# Editing a minibinder against ClpB4

The starting design was a helical minibinder of 94 residues, set against a mostly helical site on the mitochondrial-like chaperone ClpB4 from *Brassica napus*. The target sequence may represent just one domain of that protein.

Target: MNCFQWVQMRRVKNRLEENKIKLEYTQEAVDHLAQLGFDPNNGARPVKRVIEKIVKKEIANKVLKGEFAADDTILLDVDQTSNELVIKKLESDAPVEEMAA

Starting binder: SKKKELLKLFLKLERKLKKAKKMLKELDIEESEKAANELKDRLMIIMDLFVKGDDDYDDYDDDFDDLFDELFDLVLKYARIKKKILKKLKKKNQ

The predicted pose of the binder on its target:
Amino acid sequence: MNCFQWVQMRRVKNRLEENKIKLEYTQEAVDHLAQLGFDPNNGARPVKRVIEKIVKKEIANKVLKGEFAADDTILLDVDQTSNELVIKKLESDAPVEEMAA
Amino acid sequence: SKKKELLKLFLKLERKLKKAKKMLKELDIEESEKAANELKDRLMIIMDLFVKGDDDYDDYDDDFDDLFDELFDLVLKYARIKKKILKKLKKKNQ
Repeated sequence: MNCFQWVQMRRVKNRLEENKIKLEYTQEAVDHLAQLGFDPNNGARPVKRVIEKIVKKEIANKVLKGEFAADDTILLDVDQTSNELVIKKLESDAPVEEMAA
Repeated sequence: SKKKELLKLFLKLERKLKKAKKMLKELDIEESEKAANELKDRLMIIMDLFVKGDDDYDDYDDDFDDLFDELFDLVLKYARIKKKILKKLKKKNQ
């Protein structure tokens, strides 16, 4: 099941990289998106579309606000306080949260 | 509504492209100015289709998804143009 969410995120990542923007994401962000698109009767197909659009919308807003440009790296994460998706700009090799393999 | 949210993004991108074209002209970045003009033309076509689409049908269907996907592509191309402006401004200030 997590492979569908990772495939969806890979599609967004590839499209961003075509335009010189790198995308990184935490497991928490992937899990959060899966919860937003959960539909036990249809498997992951409606989840794919919902997840893709939610992430695209947030990225588009941040780009238009002037927070990102080409050559930037974006981190998609979850804010523990609000339990909402957040998009951050990575300045350097700042640690991405350790991933459970 | 989804239509109102999408319209806000269209209008914001239009404003950003207008500002970018002005700066590209001042900085004499001809190829990026041509790219910005192309993006503006495509944005106006998409906006015209969006406005002519009626509000009396389900606006979360494939037509609105396609318009959002097109808008997203234009936003990403704008991000590339903005980077070229920022690079030129940095060199000019050195």

Helix 3 supplied most of the interface. Binder Phe68, Phe72, Val75 and Leu76 covered a surface where target Leu16, Ile59, Ala60, Val63 and Leu64 adjoined Arg15, Lys56 and Lys57. From helix 1, binder Glu5 paired with target Lys57, while binder Lys12, Leu13 and Lys16 leaned on target Leu64.

All structures and outcomes here were predicted by computation, not measured. Each mutant was compared with the parent sequence, the best design up to that point, and its edits were kept only if computed binding went up.

## 1. L9M, D69W, F72Y

Binder Leu9 grazed target Asn61 and Leu64. Binder Asp69 formed a salt bridge with target Lys56, and binder Phe72 lay against target Arg15, Lys56 and Ile59.

Computed binding went down. The pose shifted, with the tryptophan on target Arg15 and Lys56 and the tyrosine on target Leu16, Ile59 and Ala60. Trading a charge pair for bulk may have contributed.

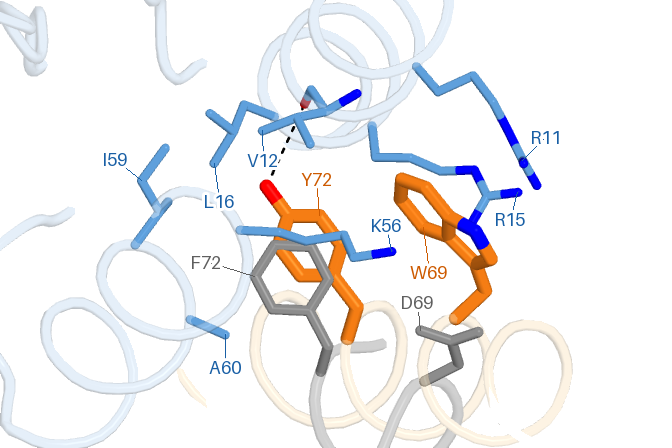
F72Y and D69W, with old side chains gray, new ones orange and target residues blue, including Arg15, Leu16, Lys56 and Ile59. Each close-up shows one of several predicted models, with close polar atoms joined by dashes; the description keeps to bonds found in a majority of the models.

## 2. L13M, F72V, K77G

Binder Leu13 touched target Leu64, binder Phe72 met target Arg15, Lys56 and Ile59, and binder Lys77 brushed target Asn19.

Computed binding fell sharply, and no reliable pose emerged. Valine may have underfilled the ring's space, or glycine may have destabilized helix 3.

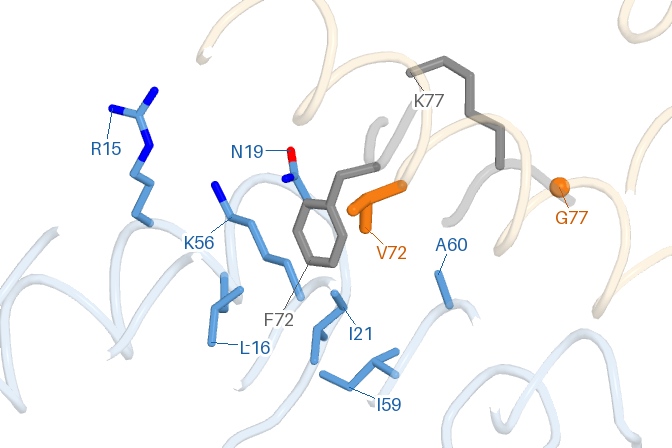
F72V and K77G near target Arg15, Asn19, Lys56 and Ile59.

## 3. F50V, F68M, R80V

Binder Phe50 had no lasting target contact. Binder Phe68 rested on target Lys56 and Lys57, and binder Arg80 on target Asn19.

Computed binding held about level, so the parent sequence stayed. Methionine retained target Lys57, and binder Val80 still reached target Asn19, suggesting that the replacements preserved enough packing.

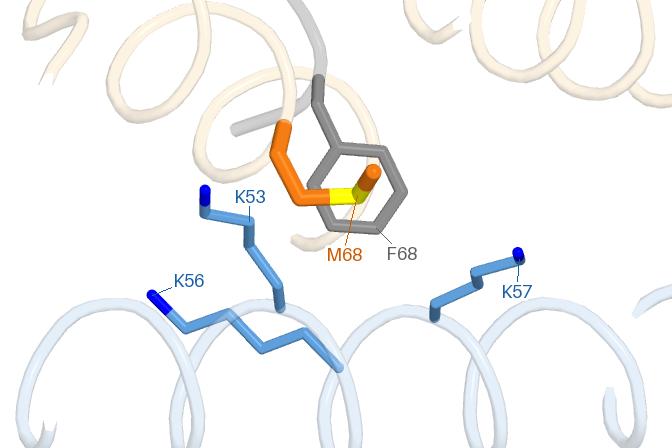
F68M beside target Lys53, Lys56 and Lys57.

## 4. F10L, K16Q, D65S

Binder Phe10 lay outside the interface, binder Lys16 hydrogen-bonded to the backbone of target Leu64, and binder Asp65 paired with target Lys53.

Computed binding went up, and this mutant became the parent sequence. Binder Ser65 hydrogen-bonded to target Glu52, while the other new residues made no steady contact. Helix 1 contacts gave way to binder Leu43 and Met44 on target Leu64, and binder Val51 on target Lys57. A neutral hydroxyl plausibly suited the nearby glutamate better than another acid, though no edit was tested alone.

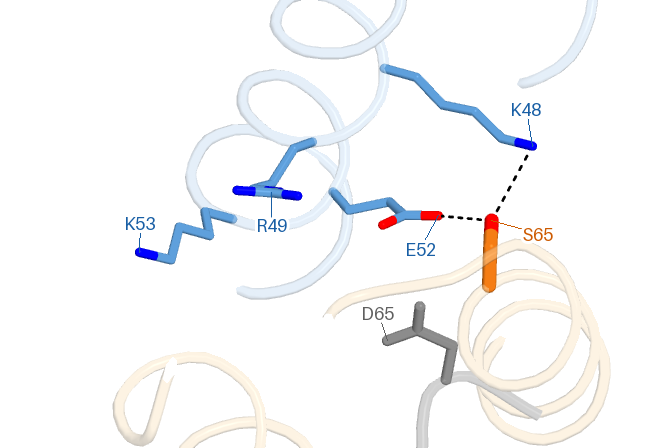
D65S among target Lys48, Arg49, Glu52 and Lys53.

## 5. K40I, D59E, S65D

Binder Lys40 touched target Leu64, binder Asp59 had no stable partner, and binder Ser65 held its hydrogen bond to target Glu52.

The result was a large drop in computed binding. In a shifted pose, isoleucine met target Leu64 and Lys65. The restored aspartate paired with target Lys48 but sat near target Glu52, where repulsion may have outweighed the salt bridge.

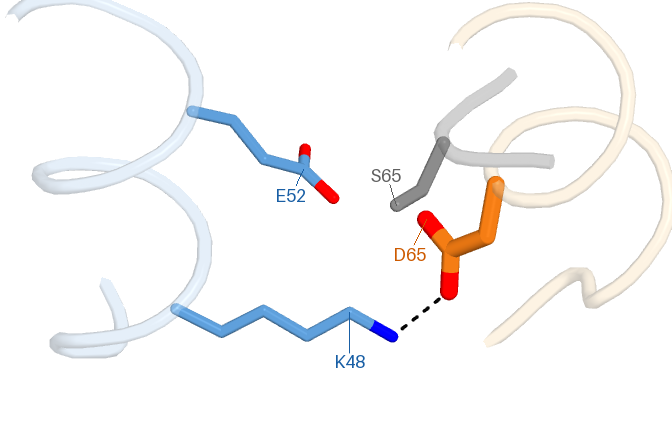
S65D with target Lys48 and Glu52.

## 6. V51E, F72W, V75Y

Binder Val51 contacted target Lys57. Binder Phe72 lay among target Arg15, Leu16, Lys56 and Ala60, and binder Val75 against target Ala60, Val63 and Leu64.

Computed binding went down steeply. Tryptophan gained target Val12 and a hydrogen bond to the backbone of target Lys56, but tyrosine lost target Val63 and glutamate only skimmed target Lys57. The larger rings may have fitted poorly despite their reach.

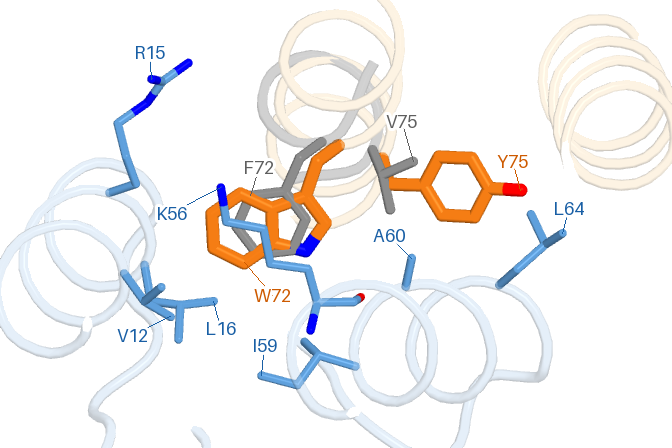
F72W and V75Y against target Val12, Leu16, Lys56, Ala60 and Leu64.

## 7. R15T, R42K, F68M

Neither binder arginine engaged the target consistently, whereas binder Phe68 covered target Glu52, Lys56 and Lys57.

This time computed binding declined. Methionine kept only target Lys56, and binder Phe72 lost target Ala60. Since mutant 3 had tolerated F68M, the ring's value may have depended on the pose or the accompanying edits.

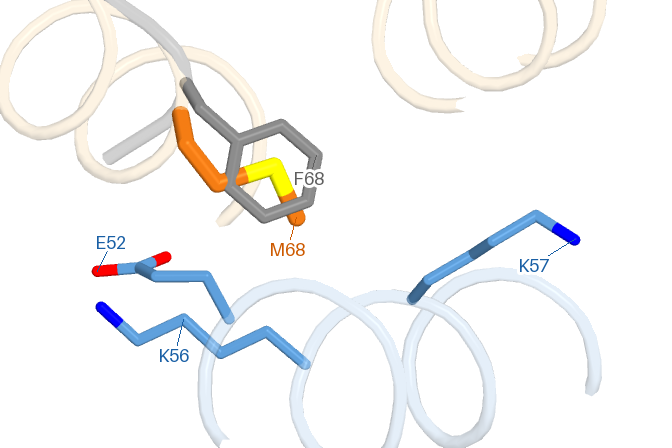
F68M next to target Glu52, Lys56 and Lys57.

## 8. M44V, L76E, Y78F

Binder Met44 and Tyr78 both touched target Leu64, while binder Leu76 nestled against target Arg15, Leu16 and Asn19.

Computed binding dropped heavily, leaving no trustworthy pose. One plausible cause was the cost of stripping water from a charged glutamate beside the nonpolar target Leu16.

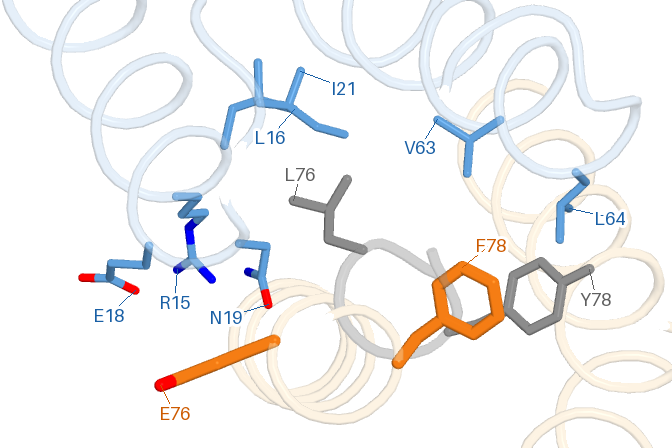
L76E and Y78F, with the mutant overlaid on the earlier pose, near target Arg15, Leu16, Asn19 and Leu64.

## 9. Y60P, D61S, D62E

Binder Tyr60 leaned on target Arg49 and hydrogen-bonded to target Glu52. Binder Asp61 and Asp62 just reached target Arg45 and Lys48, respectively.

Computed binding was essentially unchanged, and the edits were not kept. None of the new residues held a target contact, and binder Ser65 lost its hydrogen bond. These largely polar interactions apparently added little, perhaps because water competes for such groups.

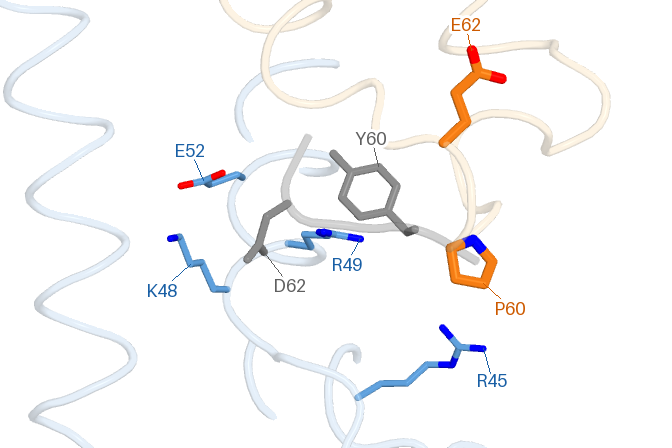
Y60P and D62E near target Arg45, Lys48, Arg49 and Glu52.

## 10. K52L, F64Y, L71M

Binder Lys52, in a loop, and binder Phe64 and Leu71, in helix 3, all lacked persistent target contacts.

Computed binding rose, making this the new parent sequence. Binder Leu52 settled against target Glu52, Lys53 and Lys57, and binder Met47 gained target Lys57 and Asn61. The other new residues stayed off the interface. Leucine may have relieved charge repulsion while covering the hydrocarbon stems of the target's lysines, although indirect help from the other edits remained possible.

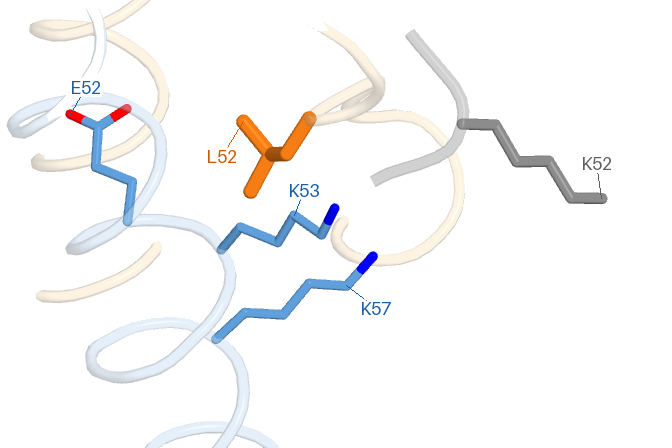
K52L, with the earlier binder overlaid on the new pose, beside target Glu52, Lys53 and Lys57.

## 11. F68L, L76F, K83V

Binder Phe68 spanned target Glu52, Lys56 and Lys57, and binder Leu76 met target Leu16 and Asn19. Binder Lys83 hydrogen-bonded to the backbone of target Ala70 and paired with target Asp71.

A steep fall in computed binding followed. Binder Leu68 disengaged, and valine kept only packing against target Ala70. The new phenylalanine reached further, to target Ile21, Lys56, Ile59 and Ala60, but apparently could not offset those losses and may itself have crowded the site.

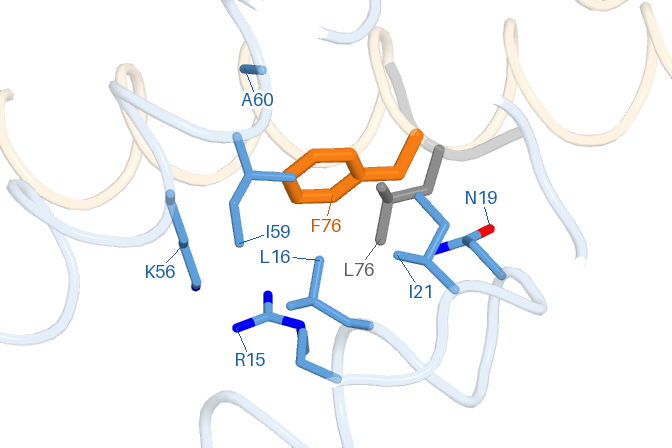
L76F among target Leu16, Asn19, Ile21, Lys56 and Ile59.

## 12. M44K, M47K, S65A

Binder Met44 covered target Leu64, and binder Met47 lay across target Lys57, Ala60 and Asn61. Binder Ser65 hydrogen-bonded to target Lys48 and Glu52.

Computed binding went down. Neither lysine found a steady partner, alanine grazed target Arg49, and a change of pose brought helix 1 back into contact. Positive charges probably suited this nonpolar, lysine-bordered patch poorly.

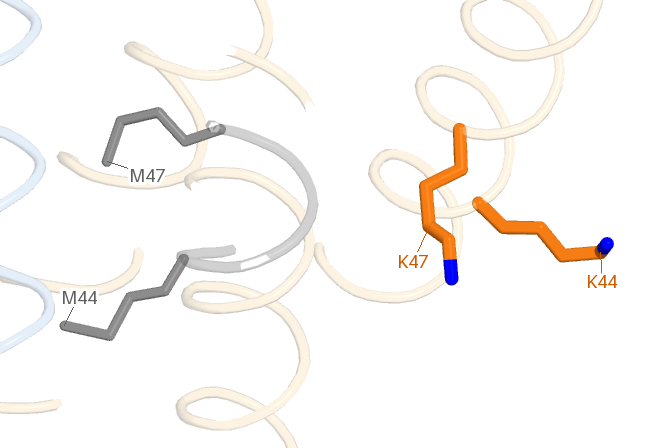
M47K and M44K, with the earlier binder overlaid on the new pose and no target residue near enough to draw.

## 13. F50I, D56E, R80K

Binder Phe50 brushed target Lys57, binder Asp56 had no regular partner, and binder Arg80 rested on target Asn19.

These edits lowered computed binding. The lysine scarcely reached target Glu18 and Asn19, and neither new loop residue engaged the target. Binder Leu52 lost target Lys53 and Lys57, so a rearranged loop may have been responsible.

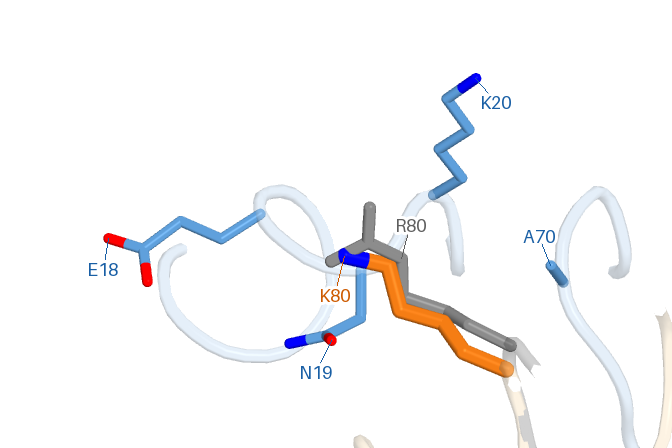
R80K near target Glu18, Asn19, Lys20 and Ala70.

## 14. M47L, D54N, L76V

Binder Met47 touched target Lys57, Ala60 and Asn61. The backbone of binder Asp54 hydrogen-bonded to target Arg49, and binder Leu76 contacted target Leu16 and Asn19.

Computed binding sank far below that of the parent sequence. Leucine preserved the methionine's partners, but asparagine disengaged and valine lost target Leu16. Valine's shorter reach and lower helix propensity could have mattered, as could lost packing by binder Leu52.

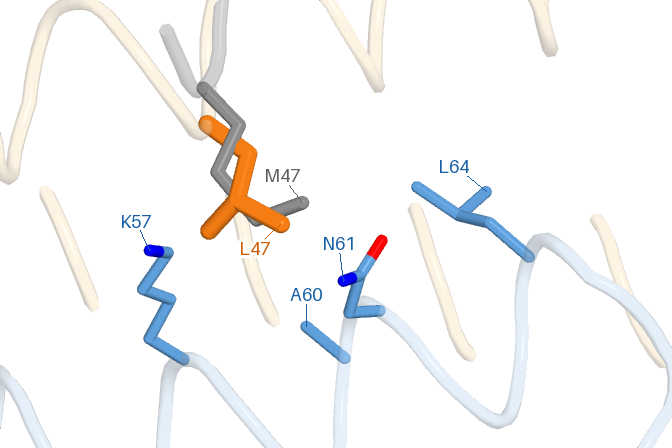
M47L against target Lys57, Ala60, Asn61 and Leu64.

## 15. L52N, Y60K, F68M

Binder Leu52 covered target Glu52, Lys53 and Lys57. Binder Tyr60 engaged target Arg49 and Glu52, and binder Phe68 met target Glu52, Lys56 and Lys57.

Computed binding decreased. Asparagine held no contact, lysine approached the similarly charged target Arg45, and methionine kept the target lysines but lost Glu52. Reduced nonpolar cover and added repulsion were both plausible causes.

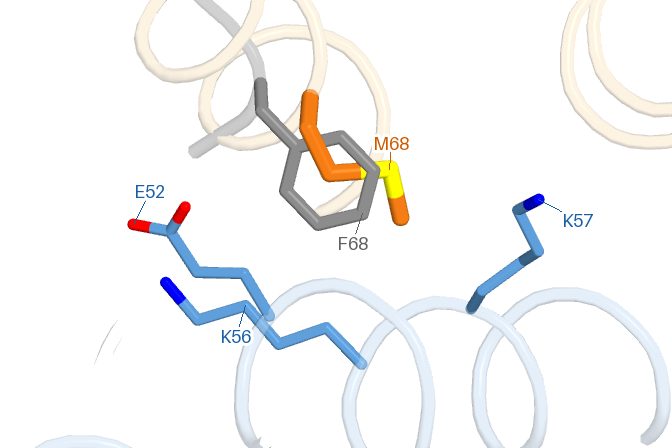
F68M alongside target Glu52, Lys56 and Lys57.

## 16. K40F, Y60F, D69Q

Binder Lys40 touched target Leu64, and binder Tyr60 met target Arg49 and Glu52. Binder Asp69 formed salt bridges with target Arg15 and Lys56, despite lying near target Glu52.

Computed binding fell. Binder Phe40 retained target Leu64, binder Phe60 disengaged, and glutamine offered only a hydrogen bond to target Lys56. The lost salt bridges may have outweighed any relief from repulsion.

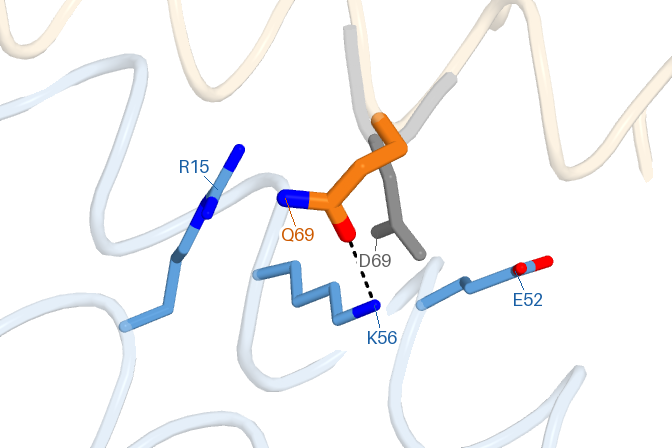
D69Q with target Arg15, Glu52 and Lys56.

## 17. D62E, F72L, Y78F

Binder Asp62 paired with target Lys48, and binder Tyr78 touched target Leu64. Binder Phe72 sat among target Arg15, Leu16, Lys56, Ile59 and Ala60.

The mutant's computed binding was lower. Binder Glu62 and Phe78 kept their predecessors' partners, whereas leucine lost target Leu16, Ile59 and Ala60. Incomplete filling of that hydrophobic patch was the likeliest explanation.

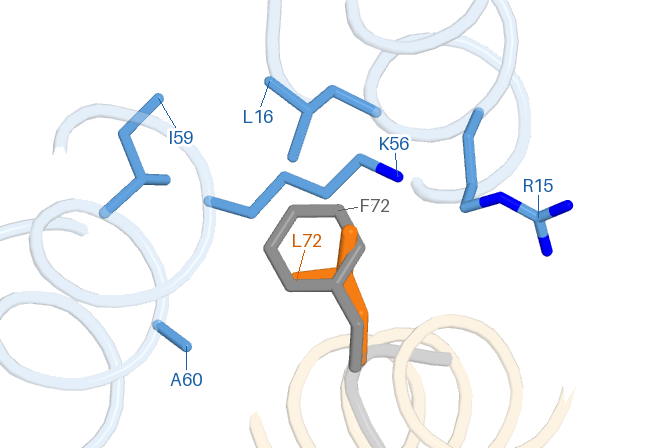
F72L among target Arg15, Leu16, Lys56, Ile59 and Ala60.

## 18. M44V, D69E, L76Y

Binder Met44 lay on target Leu64, binder Asp69 bridged target Arg15 and Lys56, and binder Leu76 touched target Leu16 and Asn19.

Computed binding went down by a wide margin. Valine and glutamate preserved those contacts, while tyrosine added target Ile21 and Ala60. The pose shifted and binder Leu52 lost target Lys53, suggesting that the bulky ring may have displaced the binder.

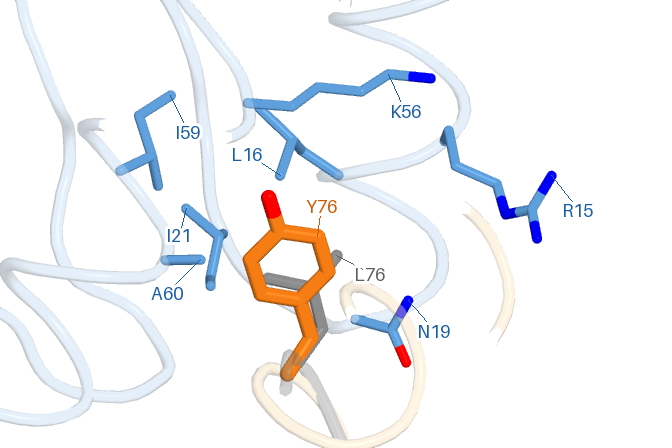
L76Y near target Leu16, Asn19, Ile21 and Ala60.

## The resulting design

Mutant 10 was the best overall. It carried F10L, K16Q and D65S together with K52L, F64Y and L71M. Its computed binding exceeded that of the start, and its interface was confidently predicted.

Final binder: SKKKELLKLLLKLERQLKKAKKMLKELDIEESEKAANELKDRLMIIMDLFVLGDDDYDDYDDDYSDLFDEMFDLVLKYARIKKKILKKLKKKNQ

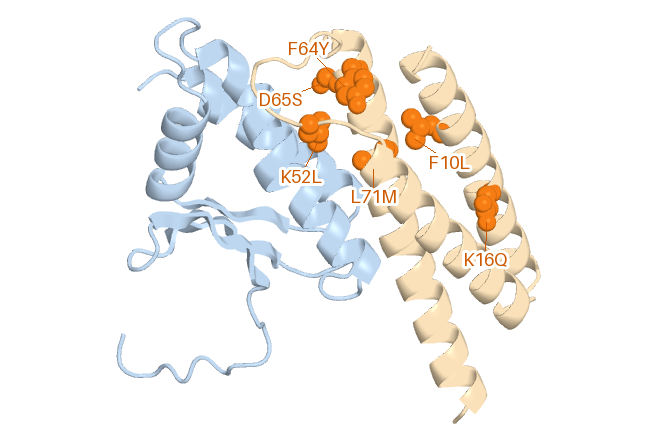
The whole final complex, with the target pale blue, the binder pale orange and side chains that differ from the start as orange spheres.

## What this target wants from a binder

Because edits came in groups, preferences at single positions remained inferences. The predictions favored a closely fitted hydrophobic face on helix 3: binder Phe72 against target Leu16, Ile59 and Ala60, a compact binder Val75 beside target Val63, and binder Leu76 against target Leu16 and Asn19. Every mutant replacing Phe72 lowered computed binding, and every one replacing Leu76 lowered it greatly.

Around that face, they favored nonpolar side chains: binder Leu52 and Phe68 along the target's lysine stems, and binder Leu43, Met44 and Met47 over the patch from target Lys57 to Leu64. The preferred polar groups were binder Asp69 between target Arg15 and Lys56, a neutral binder Ser65 beside target Glu52, and binder Lys83 by target Asp71. Binder positions 60 to 62 appeared more forgiving.

The predictions argued against lysines at binder positions 44 and 47, acids at 65 or 76, smaller side chains at 72 or 76, and extra bulk at 72, 75 or 76, even when that bulk reached more of the target.